# Mutating a minibinder against a MerR regulator

The target is a DNA-binding transcriptional MerR regulator from Actinomycetes.

Target sequence: MRIGELARLAQLSPKAIRRYEALGLVAPERHSNGFREYDEHTVRLVREIRSLNRLGIPVEETRPFLDCLATGGEHVDDCPASLAEYQRTIDALTAEIDALTARRDALTDRLREAAHRHSSTRTLPWPTAVSALRPSSGGDGTTRPTERTPHKPTESKESR

Starting binder sequence: SRERRLERQIRNARRLLRRARRVRAGRASGSAGQWEDMSEADREEAIDDLEYYEPNLRVLRAKLREARRARRAREAQ

This is the structural model for those sequences.
């Protein structure tokens, strides 16, 4: 089959197939005129690369999985090198999750601080009976004795 | 190593680019037989090959130069 059919069967672009060939991950058979033709084995290889890439393994790191099949493995992950790559990818993803969690938590803290300041926009000496910010209830709406009407920046969203 | 991987990829990309250039040169030179046997889709594929592999080789060479600079900087420490 030609590059267009291979790409269609693997749900990839022809550009992605060219990338895989340039990386040395797939090799077509050659016609006598130098044009490439792919077989059904190559469809499997390209699908395996795509599957691994969707799990977060960079395409350029999939060689150990293909080598595992070439040495008689029934599955791409039958070999120690394949398992090592899984672990490395899991560790990288775990580090990203931890970093994103820390970022989310920092932003949450900033939101809570800002909500506390908005609930306390009056000077502390003016009324000292500040409505206490309630962490579990989000510190209710600021009550200002003067505000029924709308042109003042008077109602903050109560955050919790 | 990363350098050794990039060197293999460069060798492979050079081979693919040379093949694509030979096909285009046959088209440009009107190579009898091969050129007359090509479909329009096959000609388009050959052109698309050149349009991919030329810039791809440039990118790979740039990555190798960067990797070599980084190694030399580490060795100088």
């Amino acid at each position: 089959m030609r590059i267009g059919e291979l790409a269609r069967l693997a749900q990839l672009s022809p550009k992605a197939i060219r990338r895989y060939e340039a990386l040395g991950l797939v090799a077509p058979e050659r016609h006598s005129n130098g044009f490439r033709e792919y077989d059904e084995h190559t469809v499997r290889l390209v699908r395996e690369i795509r599957s691994l890439n969707r799990l977060g393994i960079p395409v350029e790191e999939t060689r150990p999985f293909l080598d595992c099949l070439a040495t008689g493995g029934e599955h791409v992950d039958d070999c120690p090198a394949s398992l090592a790559e899984y672990q490395r990818t899991i560790d990288a993803l775990t580090a990203e999750i931890d970093a994103l969690t820390a970022r989310r938590d920092a932003l949450t803290d900033r939101l809570r601080e800002a909500a506390h300041r908005h609930s306390s926009t009056r000077t502390l000496p003016w009324p000292t009976a500040v409505s206490a910010l309630r962490p579990s209830s989000g510190g209710d709406g600021t009550t200002r004795p003067t505000e029924r009407t709308p042109h003042k920046p008077t109602e903050s969203k109560e955050s919790r | 190593s990363r350098e050794r991987r990039l060197e293999r990829q460069i060798r492979n990309a050079r081979r693919l680019l040379r093949r694509a250039r030979r096909v285009r040169a046959g088209r440009a030179s009107g190579s009898a037989g091969q050129w007359e046997d090509m479909s329009e889709a096959d000609r388009e594929e050959a052109i698309d090959d050149l349009e991919y592999y030329e810039p791809n080789l440039r990118v790979l060479r740039a990555k190798l130069r960067e990797a070599r600079r980084a190694r030399r900087a580490r060795e100088a420490q």

All structures and binding outcomes here are computed predictions, untested by experiment.

## Round 1: Y52N

Binder Y52, on helix 2, rests against target K15, R18 and R19. Here is what Y52N does: it sharply lowers predicted affinity. The variant has no reliable docking position. Asparagine probably lacks the broad face that tyrosine lays against the carbon stems of these basic side chains.

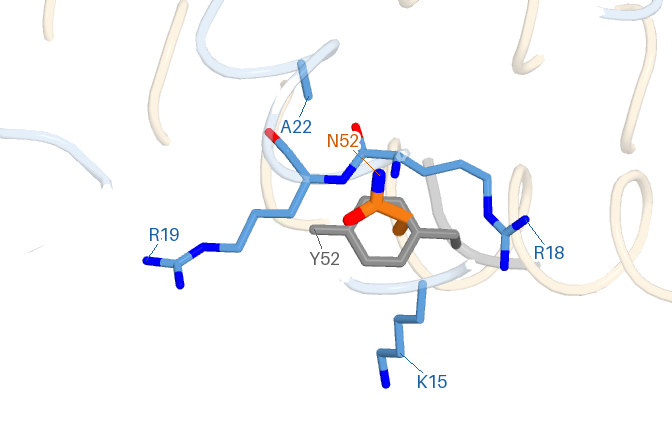
Y52N beside target K15, R18, R19 and A22, with the old side chain gray, the new one orange and target residues blue. In every panel, a dashed line is a polar contact in that particular model; the discussion ignores those that don't recur across predictions.

## Round 2: G33P

Binder G33 sits in a loop, without lasting target contact. The complex bearing G33P is predicted to be tighter, and this design becomes the baseline. Proline makes no stable contact either, although binder N12 now packs against target A22. Proline restricts backbone motion, so a stiffer loop may help indirectly.

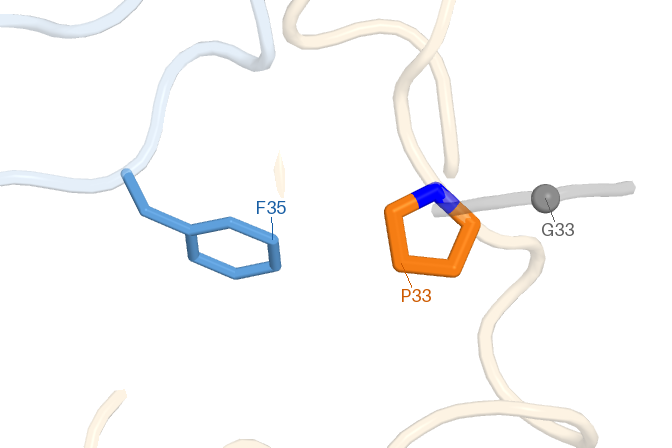
G33P near target F35, with the old binder overlaid on the new pose.

## Round 3: Y52E

Y52E puts an acid in place of the binder ring lying against target K15, R18 and R19. It is a major setback for predicted binding, and no dependable binding mode emerges. Complementary charge apparently cannot replace the ring's packing.

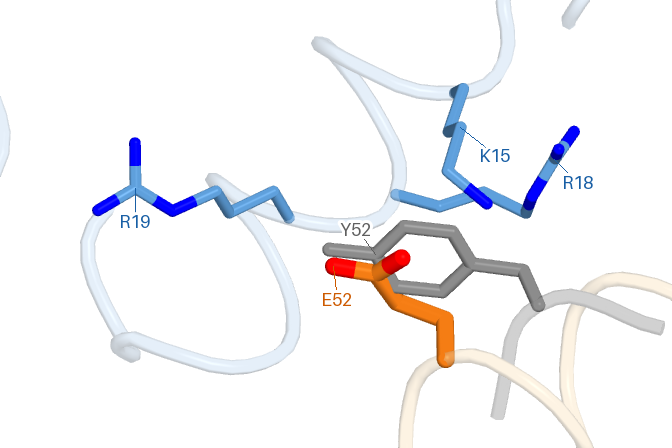
Y52E with target K15, R18 and R19.

## Round 4: Y53S

Binder Y53, also on helix 2, leans on target R18. When modelled, Y53S hurts binding badly, leaving the binder's placement uncertain. Serine keeps a hydroxyl, but presumably cannot cover the arginine as a ring does.

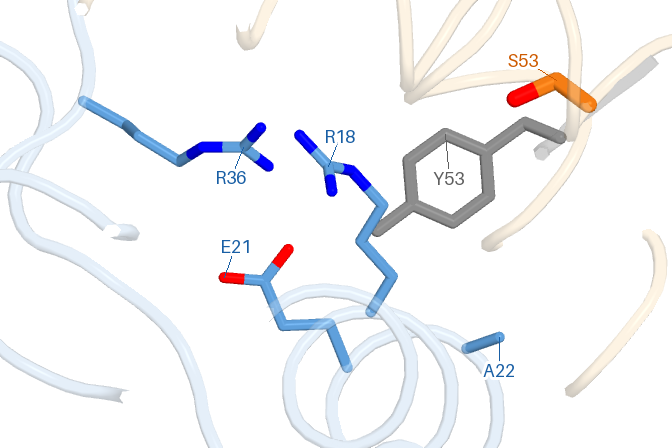
Y53S overlaid on the earlier pose, with target R18, E21, A22 and R36.

## Round 5: Q9I

Binder Q9, on helix 1, touches target L23. Q9I greatly lowers predicted affinity, and no convincing complex forms. A hydrophobic residue beside leucine is chemically reasonable, and the contacts do not explain the loss.

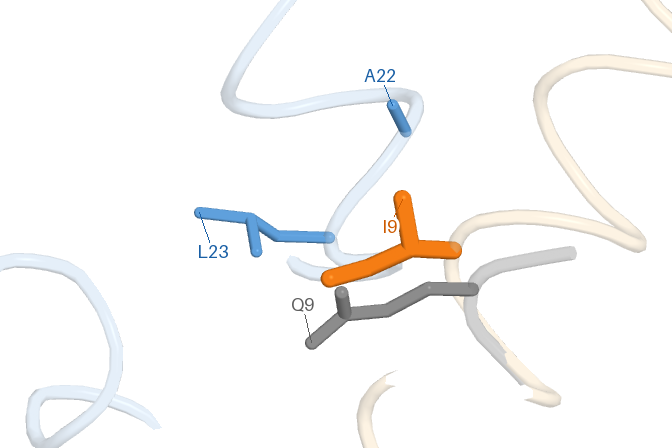
Q9I overlaid on the earlier pose, with target A22 and L23.

## Round 6: Q9W

Q9W replaces the same binder glutamine, next to target L23, with a large aromatic residue. The modelled complex is tighter than the baseline's, so Q9W is carried forward with G33P. Tryptophan keeps the contact with target L23 and also reaches target E60, which may account for the gain.

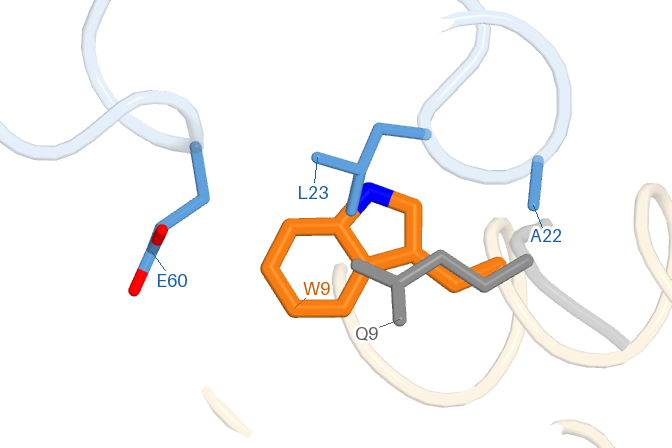
Q9W with target A22, L23 and E60.

## Round 7: Y53M

Y53M trades the binder ring on target R18 for a flexible, nonpolar chain. Predicted binding suffers a large setback, with no well-defined docking. Hydrophobicity alone seems insufficient here.

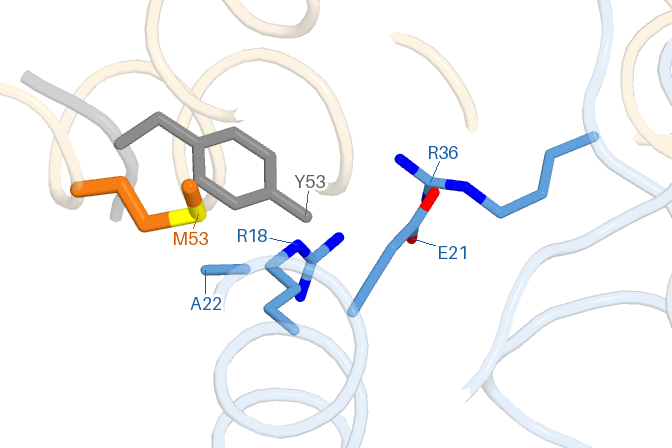
Y53M overlaid on the earlier pose, with target R18, E21, A22 and R36.

## Round 8: W9K

Binder W9 lies against target L23 and E60. On evaluation, W9K severely hurts predicted binding. Lysine still touches target L23 but forms no salt bridge with E60, while binder Y53 gains a hydrogen bond to target E21. Placing a charge against leucine may cost more than that bond returns.

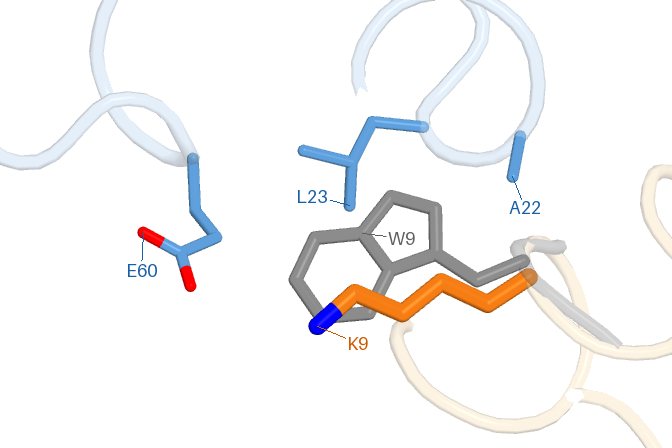
W9K with target A22, L23 and E60.

## Round 9: Y52W

Y52W enlarges the binder ring that meets target K15, R18 and R19. It lowers computed affinity steeply, and the binder cannot be placed with confidence. Aromatic character is apparently not enough: tyrosine's particular shape or its hydroxyl may matter.

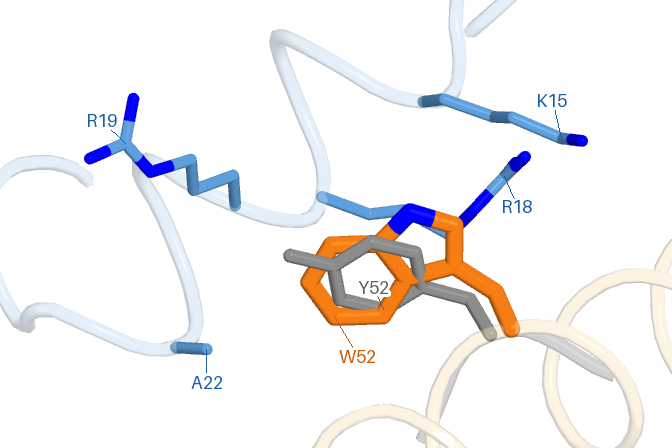
Y52W with target K15, R18, R19 and A22.

## Round 10: Y53V

Y53V puts a short, branched side chain where the binder's tyrosine covers target R18. The complex is expected to be far looser than the baseline's, and its arrangement is unresolved. Like serine and methionine, valine lacks the flat face that this arginine seems to favor.

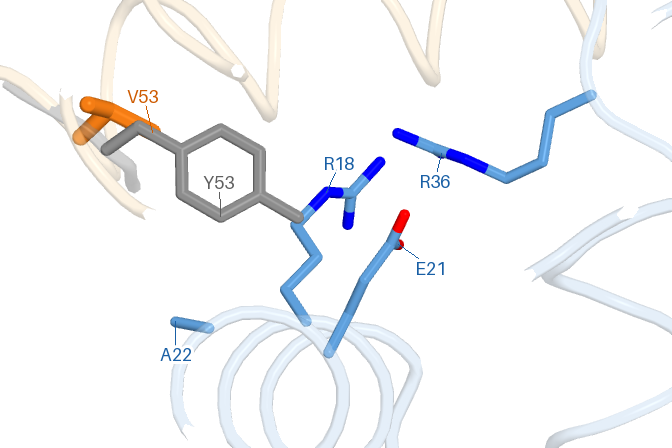
Y53V overlaid on the earlier pose, with target R18, E21, A22 and R36.

## Round 11: D49Y

Binder D49, on helix 2, forms salt bridges with target R18 and R36. Introduced here, D49Y is a severe setback for modelled binding. No trustworthy pose remains, plausibly because a bulky, neutral ring cannot balance the arginines' charge.

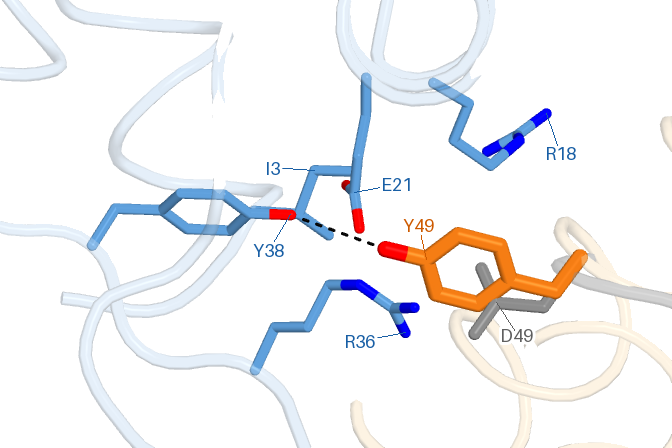
D49Y with target I3, R18, E21, R36 and Y38.

## Round 12: D49E

D49E lengthens the binder acid that bridges target R18 and R36 by one methylene group. In the prediction it hurts binding greatly, again leaving the docking uncertain. Since the charge is unchanged, the salt bridges probably depend on aspartate's exact reach.

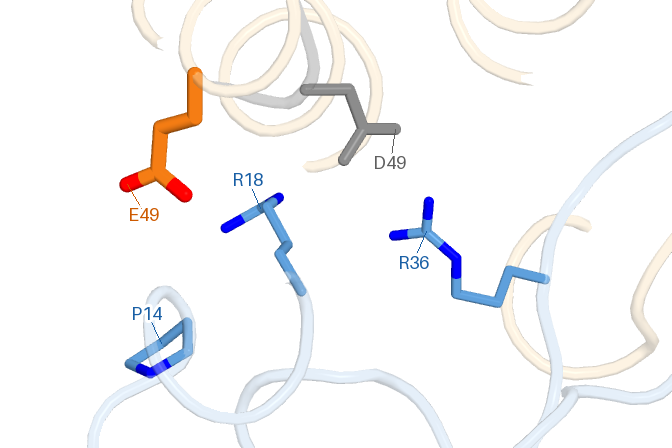
D49E overlaid on the earlier pose, with target P14, R18 and R36.

## Round 13: W9N

W9N swaps the binder tryptophan on target L23 and E60 for a small amide. It lowers predicted affinity. Asparagine only grazes target A22 and L23, and binder R8 comes close to the likewise positive target R63. Lost packing and charge repulsion may both contribute.

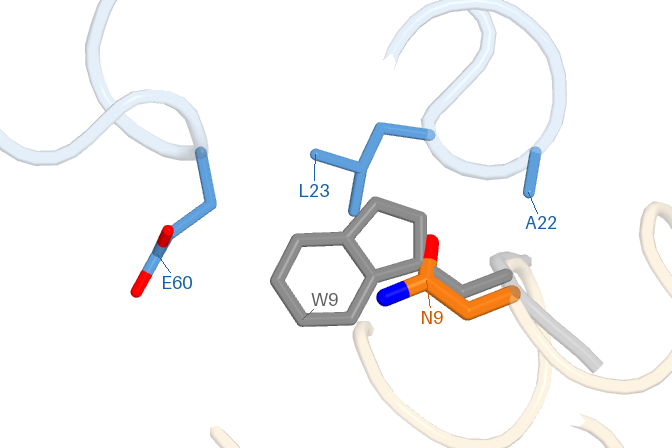
W9N with target A22, L23 and E60.

## Round 14: Y53K

Y53K places lysine where the binder's tyrosine meets target R18. The computed complex is much looser than the baseline's, with no settled geometry. Losing the ring is the likely cause, perhaps aggravated by a positive charge beside arginine.

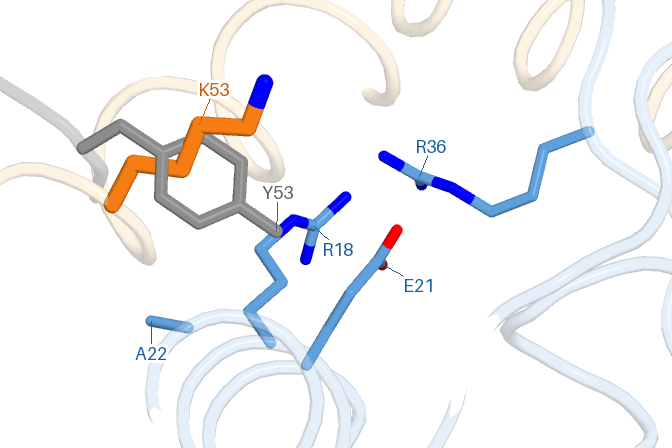
Y53K overlaid on the earlier pose, with target R18, E21, A22 and R36.

## Round 15: N12H

Binder N12, on helix 1, sits against target A22 and hydrogen-bonds to its backbone. N12H is a large setback for predicted binding, and no clear binding mode appears. Histidine can also form hydrogen bonds, but its ring may not fit where the compact amide does.

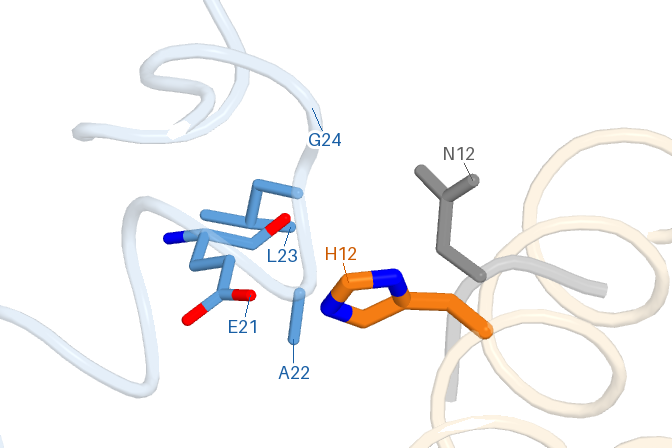
N12H with target E21, A22, L23 and G24.

## Round 16: W9V

W9V shrinks the binder side chain spanning target L23 and E60. When modelled, it helps binding, and the baseline now carries V9 and P33.

The pose shifts, and valine settles against target A22. Binder N12 exchanges its bond to the A22 backbone for a hydrogen bond to target H31 and packing against target P28. There are apparent costs: binder L16 leaves target E21, and binder R5 loses its salt bridge with target E61 and approaches the positive target R63. The benefit may therefore come from the repositioning as a whole. Why the similar isoleucine fares so poorly remains unexplained.

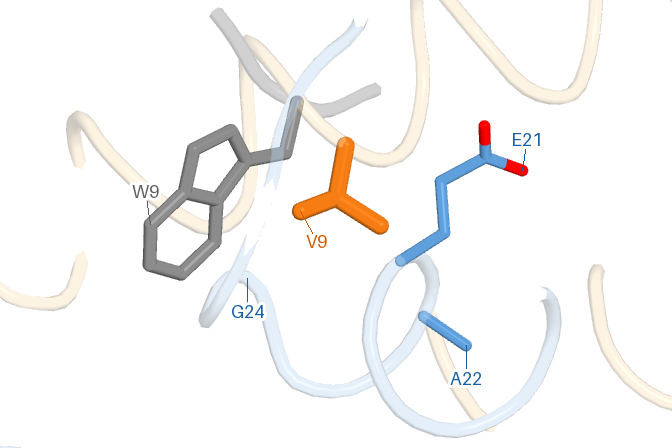
W9V with target E21, A22 and G24, the old binder overlaid on the new pose.

## Round 17: D42K

Binder D42, on helix 2, forms a salt bridge with target R2 and touches target F35. D42K drastically lowers predicted affinity. Lysine finds no lasting partner, and the binder docks differently. Reversing the charge probably turns attraction to target R2 into repulsion.

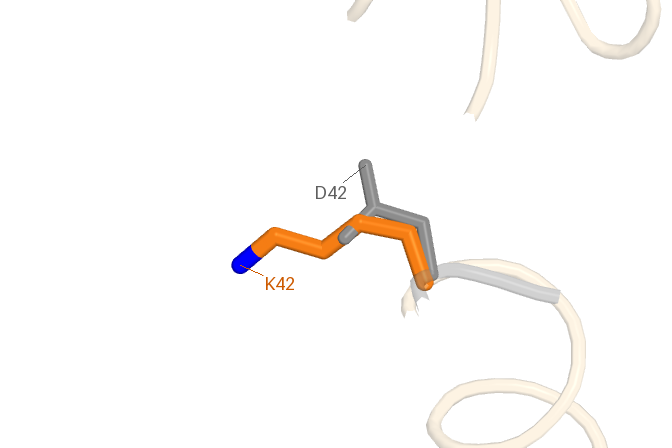
D42K, with the old binder overlaid on the new pose and no target residue near enough to draw.

## The best design

The best design is the round 16 variant, which differs from the start by Q9V and G33P. It is predicted to bind far better than the start, through a confidently modelled interface.

Final sequence: SRERRLERVIRNARRLLRRARRVRAGRASGSAPQWEDMSEADREEAIDDLEYYEPNLRVLRAKLREARRARRAREAQ

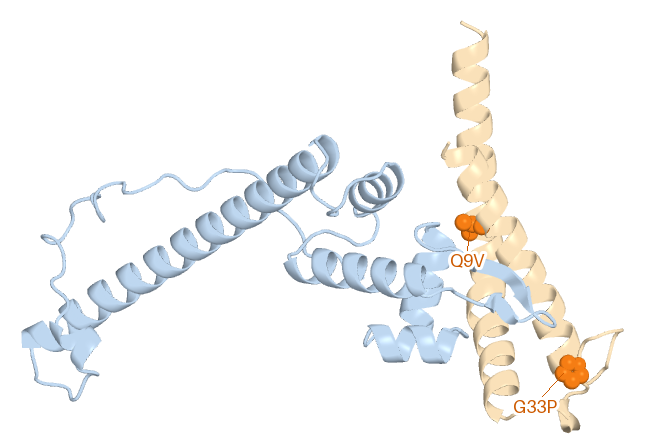
The whole final complex, with the target pale blue, the binder pale orange and side chains that differ from the start as orange spheres.

## What this target wants from a binder

The predictions favor acids and tyrosines on binder helix 2, facing the target's basic residues. Binder D42 pairs with target R2, and binder D49 with target R18 and R36. Binder E45, never mutated here, bridges target R2 and R36. In the final complex, binder Y52 lies against target K15, R18 and A22 and hydrogen-bonds to the R19 backbone, while binder Y53 hydrogen-bonds to target E21.

Elsewhere on the binder, they favor a compact amide at 12, proline at loop position 33, and valine at 9, followed by tryptophan. Neither size nor hydrophobicity alone accounts for position 9, where isoleucine, lysine and asparagine all lose ground.

The predictions argue against replacing either tyrosine, reversing the charge at binder position 42, or enlarging the residues at 12 and 49. Even conservative mutations such as D49E and Y52W carry a large predicted cost.